# Mutating a minibinder against a Halalkalibacter DUF3221 protein

The surface this binder covered on its target, a DUF3221 domain-containing protein from Halalkalibacter, included an exposed strand, a short helix bearing neighbouring phenylalanines, and several nearby loops. The binder was a 90-residue minibinder of helices and strands. Every structure and outcome described here was computed, and none was measured.

Target sequence: MVLCLSLVLLKNYDTEKLDNPTDFFNGGDFEGYAVKTEGNSILITNNISGDNMGVWLSSTEPITIELGQYVRVWYKNNQALGSSPAKAELDRFEMINENNYSNSALTYDKAIQKALKEIENNDQFQAPVIKSIIYDDVTNTWSIEVGRMQNDYSITINVDDQN

Starting binder: MPEDYTVKERILMFIKENMPDIIDPDDIEDADLFKDKNGNKFLLLIFKNGKTYLVKKQGGVVALYDQDGEEISSGLITPYEAMYIIKELQ

Modelled complex:
Amino acid sequence: MVLCLSLVLLKNYDTEKLDNPTDFFNGGDFEGYAVKTEGNSILITNNISGDNMGVWLSSTEPITIELGQYVRVWYKNNQALGSSPAKAELDRFEMINENNYSNSALTYDKAIQKALKEIENNDQFQAPVIKSIIYDDVTNTWSIEVGRMQNDYSITINVDDQN
Amino acid sequence: MPEDYTVKERILMFIKENMPDIIDPDDIEDADLFKDKNGNKFLLLIFKNGKTYLVKKQGGVVALYDQDGEEISSGLITPYEAMYIIKELQ
């Protein structure tokens, strides 16, 4: 009875009913920004839960995910290695959460690409995490907060909104 | 076209179709799906033997809790791993 009361409180407090078990089990194994490539692998990271998380995805076929894109991914055989970052084989992906400001010259993914380029050789950012993306249409600049998986350290990179 | 199945019925149908050798849906008293304000998704399973489990899917990582709210397992990669652990505990 105590557990049932606690679960009822969790369910009712700031919760929204869902109705699709297929989405829960098979609606994607991970989602996040593509932040780094190494050989035939791509690193996807997120900060959805308040923790920095990531997965290295490998494939025997060319991976068409581009750096800066926000993607939902599925692992082959629903399997991954539980390292940090995790490691899995990519089965498929889809792009989600495109954020196109009507007044910006860059799309969000291109702005992130530019920010990632500034840190590509920085040993402190071996596993970058995109923590925030803000476009300022007065100054025409992007402010992109980039953290890392190992701790809460982050920097803000300013990117001019120019192709 | 109306979708007349309850969430419980949809969960039980999914289990029957996709993992009948792991969890017998006839052993389940009640089930539900929900998410919190942070986007964490939850599967609640209440079994007829009185055991209750909560499967939490959080940013690509899965954790399993028992009826007392204690963490049975964490760092799981898929909800199917949690279902296998539930099978072993039953």

In the starting model, the binder's first strand paired with the backbone of target Glu16 and Leu18, while side chains from its helices and sheet gathered around target Pro21, Phe24 and Phe25. Each round was built on the best design so far and compared with it.

## Round 1: F34L and T78N

Binder Phe34, in the first strand, lay against target Leu10 and Thr15, while loop residue Thr78 only grazed target Asp29 and Asn78. The modelled interaction was essentially unchanged, and neither mutation was kept. Leu34 rested on target Lys17 instead, perhaps trading one modest contact for another, and binder Asn78 found no lasting partner.

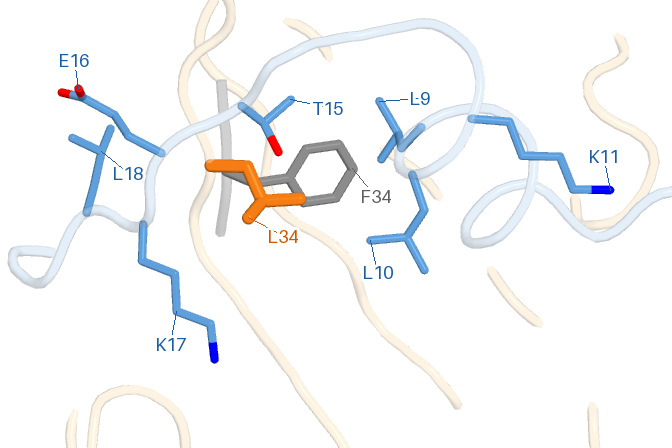
F34L beside target Leu10, Thr15 and Lys17, with the old side chain in gray, the new one in orange and target residues in blue. Dashes in these pictures mark polar contacts in a single prediction; the description keeps to bonds found in a majority of the models.

## Round 2: Q58L

Gln58, in the binder's third strand, touched target Ser49. With leucine there, the modelled interaction got weaker and the mutation was dropped. The variant could not be placed reliably, so it is only an inference that a branched, nonpolar side chain suited this serine-containing loop poorly.

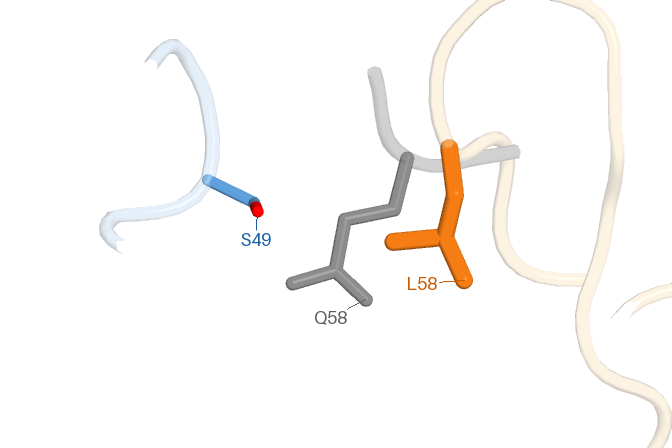
Q58L near target Ser49, with the variant laid onto the earlier design's pose.

## Round 3: L43I and V55P

These binder residues sat in the second and third strands, Leu43 against target Phe24 and Phe25, and Val55 against Phe24. The pair made the modelled interaction much weaker and was discarded. No dependable pose emerged. Proline lacks the backbone NH used in sheet pairing and may have distorted the binder, though the isoleucine could also have contributed.

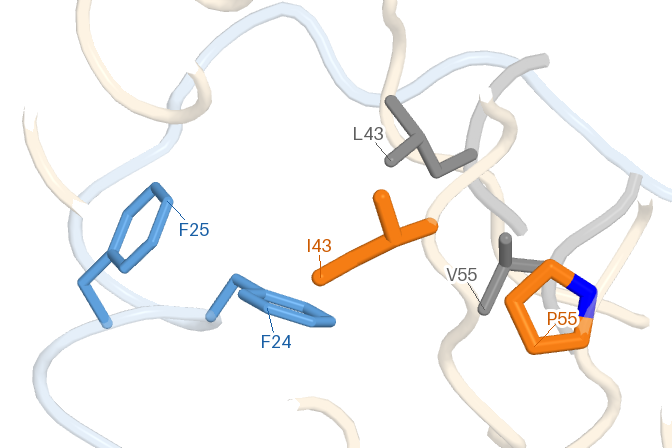
L43I and V55P beside target Phe24 and Phe25.

## Round 4: F34Y and I77M

Binder Phe34 contacted target Leu10 and Thr15, and loop residue Ile77 contacted target Tyr75 and Ala80. The modelled interaction got stronger, and both mutations were carried forward.

Tyr34 kept the old contacts and added target Glu16 and Lys17, plausibly because a ring with a polar tip suits that partly charged strand. Met77 had no steady partner, but neighbouring binder Leu76 now reached target Phe30 and Met53. Either mutation could have been responsible.

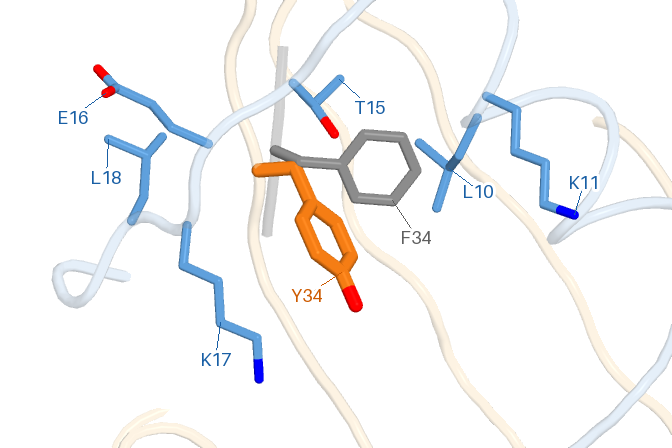
F34Y beside target Leu10, Thr15, Glu16 and Lys17.

## Round 5: M1A

Met1, at the binder's N-terminus, had no persistent contact with the target. Replacing it left the modelled interaction about where it was, so methionine stayed. Ala1 was equally uninvolved, and a new contact between binder Leu54 and target Leu9 brought no evident benefit.

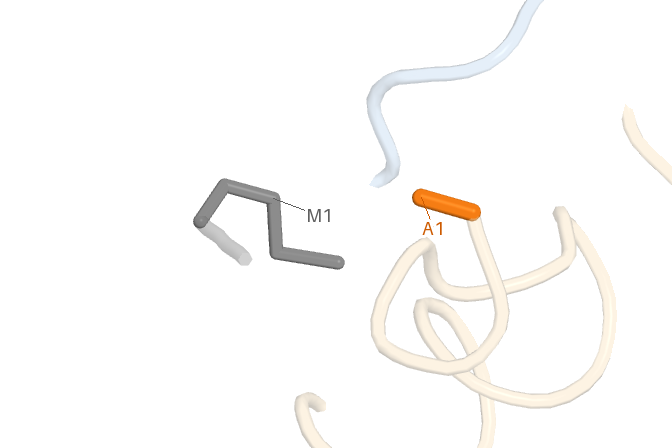
M1A with the old binder laid onto the new pose and no target residue close enough to draw.

## Round 6: L43E and K56D

Binder Leu43 lay on target Phe24 and Phe25, and Lys56, in the third strand, hydrogen-bonded to target Tyr13. A far weaker modelled interaction followed, and both mutations were dropped. The binder's placement became uncertain. Burying a carboxylate against aromatic rings is probably costly, but the charge reversal at position 56 may have mattered too.

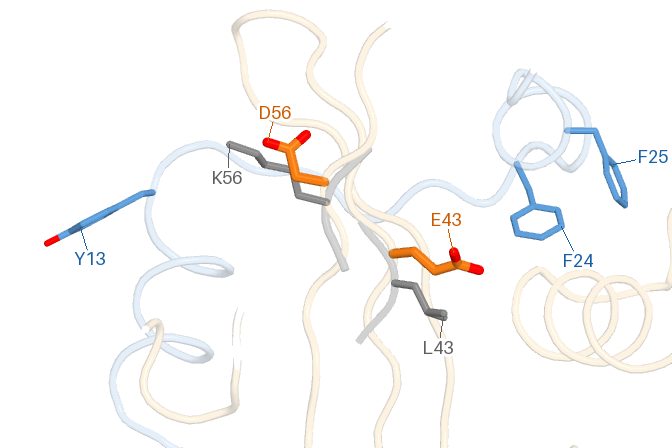
L43E and K56D with target Tyr13, Phe24 and Phe25.

## Round 7: V7Y and Q58K

Val7, in the binder's first helix, touched target Asp19, while binder Gln58 by now rested on target Ile48. The modelled interaction became much stronger, making this the best design so far.

Tyr7 spread over target Lys17, Leu18 and Asp19. Lys58 touched both Ile48 and Ser49 of the target, perhaps because its flexible chain could lie along the loop while its charge stayed in water. Binder Leu76 also gained target Tyr75 and Ala86. This round alone could not separate the mutations.

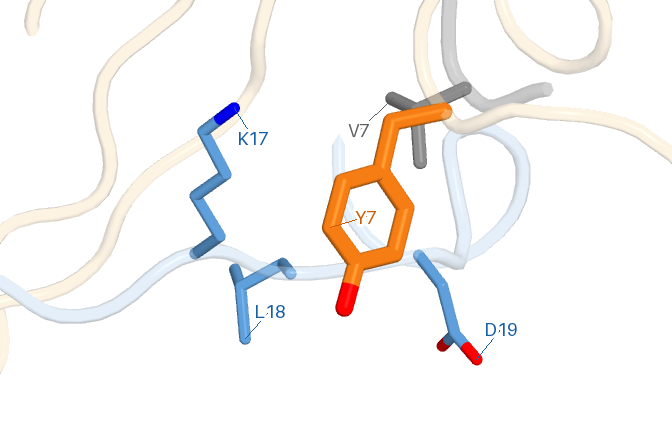
V7Y beside target Lys17, Leu18 and Asp19.

## Round 8: V61I and L76E

In the binder's fourth and fifth strands, Val61 met target Ser49 and Met53, and Leu76 met target Phe30, Met53, Tyr75 and Ala86. These mutations sharply weakened the modelled interaction and were not kept. Ile61 held only Met53, and Glu76 only Ala86. A charge in that largely hydrophobic patch was the likelier cause, although it was not tested alone.

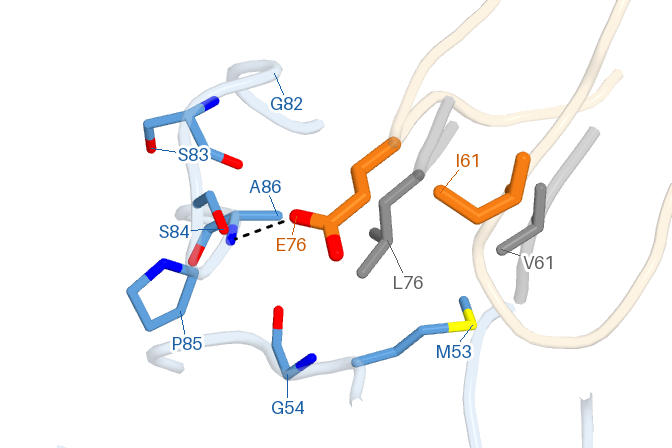
L76E and V61I near target Met53, Gly54 and Ala86.

## Round 9: R10K and L43M

Arg10, in the binder's first helix, formed a salt bridge with target Asp19, and binder Leu43 contacted target Phe24 and Phe25. The modelled interaction hardly moved, and the best design so far was retained. Lys10 merely brushed target Asp19 and Pro21, suggesting that the salt bridge was dispensable here. Met43 still covered both rings, as a flexible hydrophobic side chain readily could.

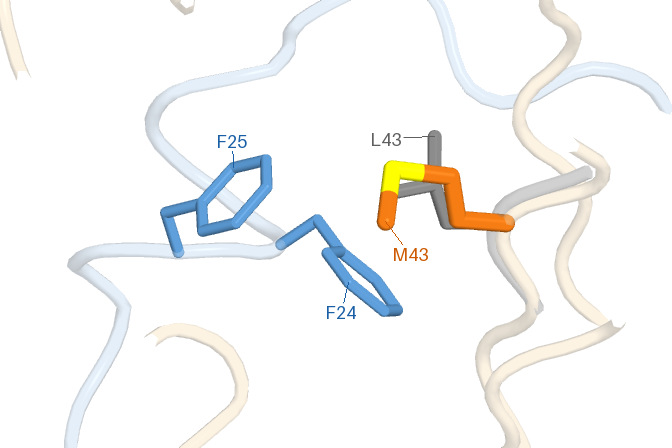
L43M against target Phe24 and Phe25.

## Round 10: L33K and V55I

Binder Leu33 paired its backbone with target Leu18 and pressed its side chain against Leu18, Pro21 and Phe24. Binder Val55 also touched Phe24. The modelled interaction was far weaker, so both original residues stayed. No trustworthy pose was obtained. Lysine probably brought a charge into a nonpolar pocket, and the larger isoleucine may have crowded it.

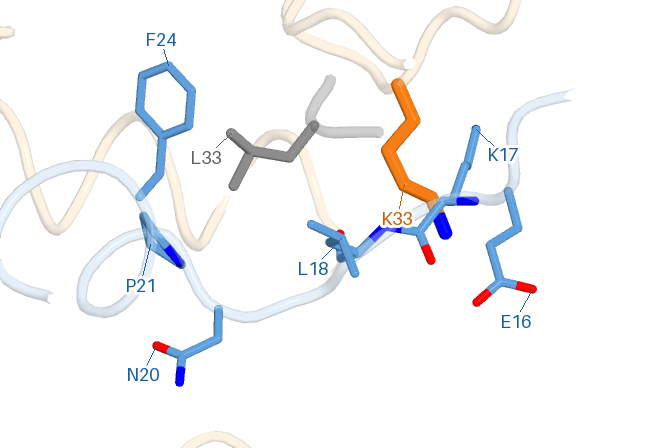
L33K near target Leu18, Pro21 and Phe24, with the variant laid onto the earlier design's pose.

## Round 11: K37R and Q67Y

Both residues lay in binder loops, where Lys37 skimmed target Asp14 and Gln67 made backbone hydrogen bonds with target Leu5 and Ser6. The result was a much weaker modelled interaction, and the pair was rejected. Arg37 formed a salt bridge with Asp14, while Tyr67 touched target Cys4 without the former backbone bonds. Their loss may have outweighed the new charge pair.

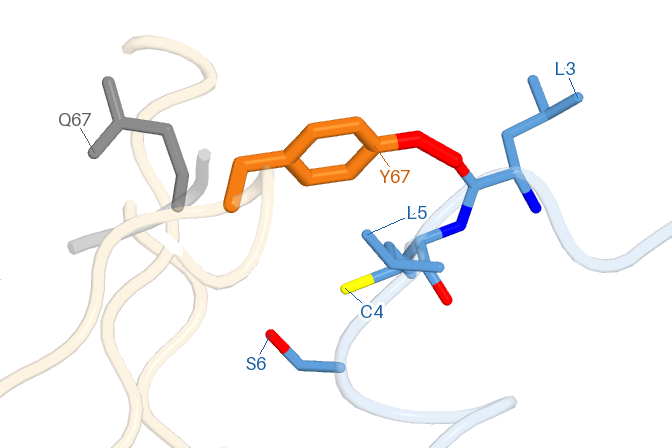
Q67Y beside target Cys4, Leu5 and Ser6.

## Round 12: F14S

Phe14, in the binder's first helix, covered target Pro21, Thr22 and Phe25. This single mutation greatly weakened the modelled interaction and was dropped. Ser14 reached only Phe25, and further along the helix binder Tyr7 and Arg10 lost contacts with target Asp19. The large ring apparently both covered the target's short helix and steadied the binder's helix against it.

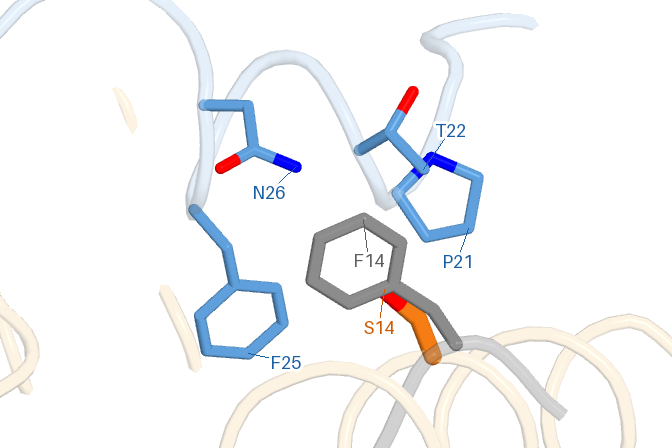
F14S beside target Pro21, Thr22 and Phe25.

## Round 13: D66Y and T78H

In the binder's loops, Asp66 hydrogen-bonded through its backbone to target Ser6. Thr78 now touched target Asp29, Tyr75 and Asn78, bonding to the backbone of the last. The modelled interaction got much weaker, and neither mutation was retained.

Tyr66 only grazed target Leu9. His78 bonded to the backbone of target Phe25 and still touched Asn78, but left Asp29 and Tyr75. Either ring may have been too bulky for its site.

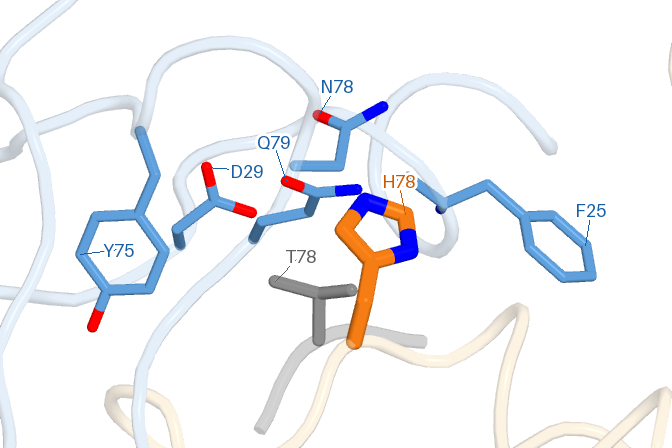
T78H among target Phe25, Asp29, Tyr75 and Asn78.

## Round 14: Y34F and Y80F

Binder Tyr34 spanned target Leu10, Thr15, Glu16 and Lys17. Tyr80, in the binder's second helix, touched target Phe25, Asn26 and Asn78 and hydrogen-bonded to Asn26. Removing both hydroxyls left the modelled interaction far weaker, so the tyrosines stayed.

Phe34 touched target Lys11 in place of Glu16 and Lys17, and Phe80 lost Asn26 entirely. Both hydroxyls plausibly suited their polar surroundings, but their separate worth remained unknown.

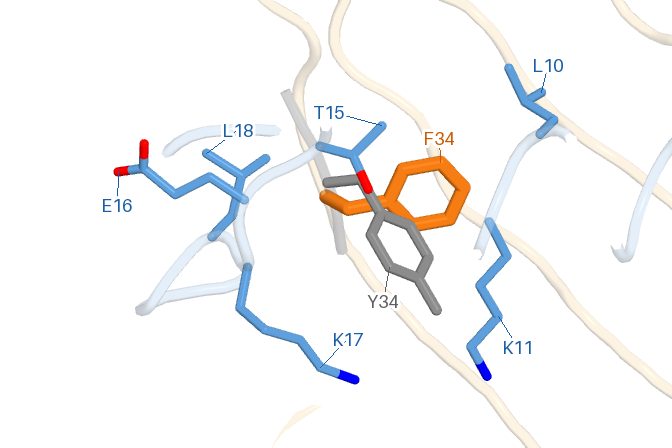
Y34F near target Leu10, Lys11, Thr15, Glu16 and Lys17.

## Round 15: M19F and L54F

Binder Met19, in a loop, touched target Phe25, and Leu54, in the third strand, touched target Leu9. Here the modelled interaction weakened greatly, and the pair was discarded. Phe19 kept Phe25, while Phe54 contacted target Ser6, Leu9 and Leu10. These contacts did not explain the decline, though losses elsewhere, including that between binder Tyr34 and target Glu16, suggested that the added bulk shifted the fit.

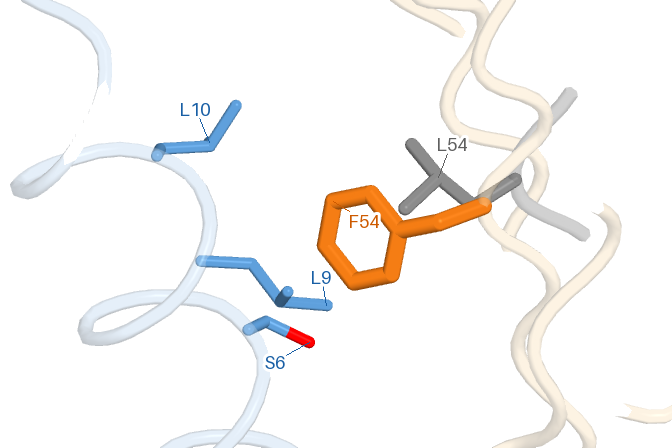
L54F beside target Ser6, Leu9 and Leu10.

## Round 16: Y7V

Binder Tyr7 lay across target Lys17, Leu18 and Asp19. Restoring valine made the modelled interaction stronger, and the mutation was kept.

Val7 touched only Asp19, but binder Arg10 and Ile11 regained target Pro21, and binder Leu33 regained target Asn20. The smaller side chain probably let the helix settle closer. This design differed from that of round 4 only by Q58K, which pointed to the lysine as the source of the gain in round 7.

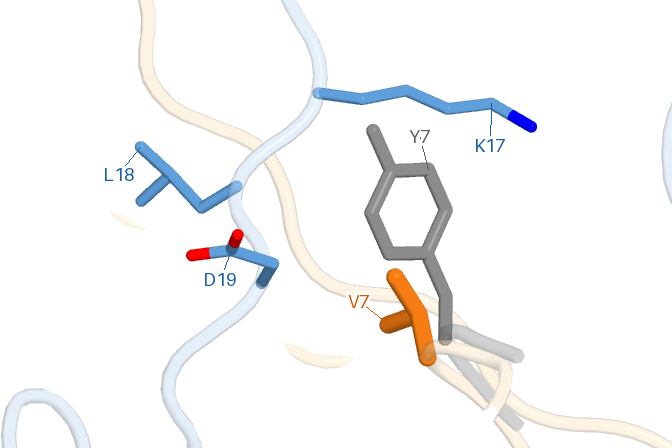
Y7V beside target Lys17, Leu18 and Asp19.

## The final design

The round 16 design was the best overall, carrying F34Y, Q58K and I77M. Its modelled interaction was much stronger than that of the starting binder, and its interface was predicted with confidence.

Final binder: MPEDYTVKERILMFIKENMPDIIDPDDIEDADLYKDKNGNKFLLLIFKNGKTYLVKKKGGVVALYDQDGEEISSGLMTPYEAMYIIKELQ

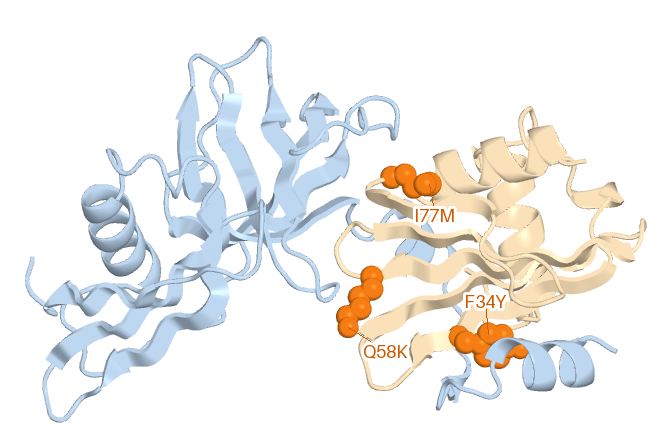
The final complex, with the target in pale blue, the binder in pale orange and side chains that differ from the start as orange spheres.

## What the target wants from a binder

The predictions favored hydrophobic cover over target Pro21, Phe24 and Phe25. Binder Phe14 had the clearest support, joined by Leu33, Val55 and leucine or methionine at position 43. Binder Leu76 covered a second nonpolar patch around target Phe30 and Met53, and backbone pairing with target Glu16 and Leu18 held the binder's first strand in place.

Around this core, the models preferred lysine to glutamine or leucine at binder position 58, beside target Ile48 and Ser49, and valine to tyrosine at position 7. Tyrosines at binder positions 34 and 80 were also favored, although that evidence came from paired mutations.

The predictions argued against shrinking binder Phe14 to serine and, again from paired mutations, against charges at positions 33, 43 and 76 or proline within the sheet. Extra rings and salt bridges at the rim did not reliably strengthen the modelled interaction, even when they made new contacts.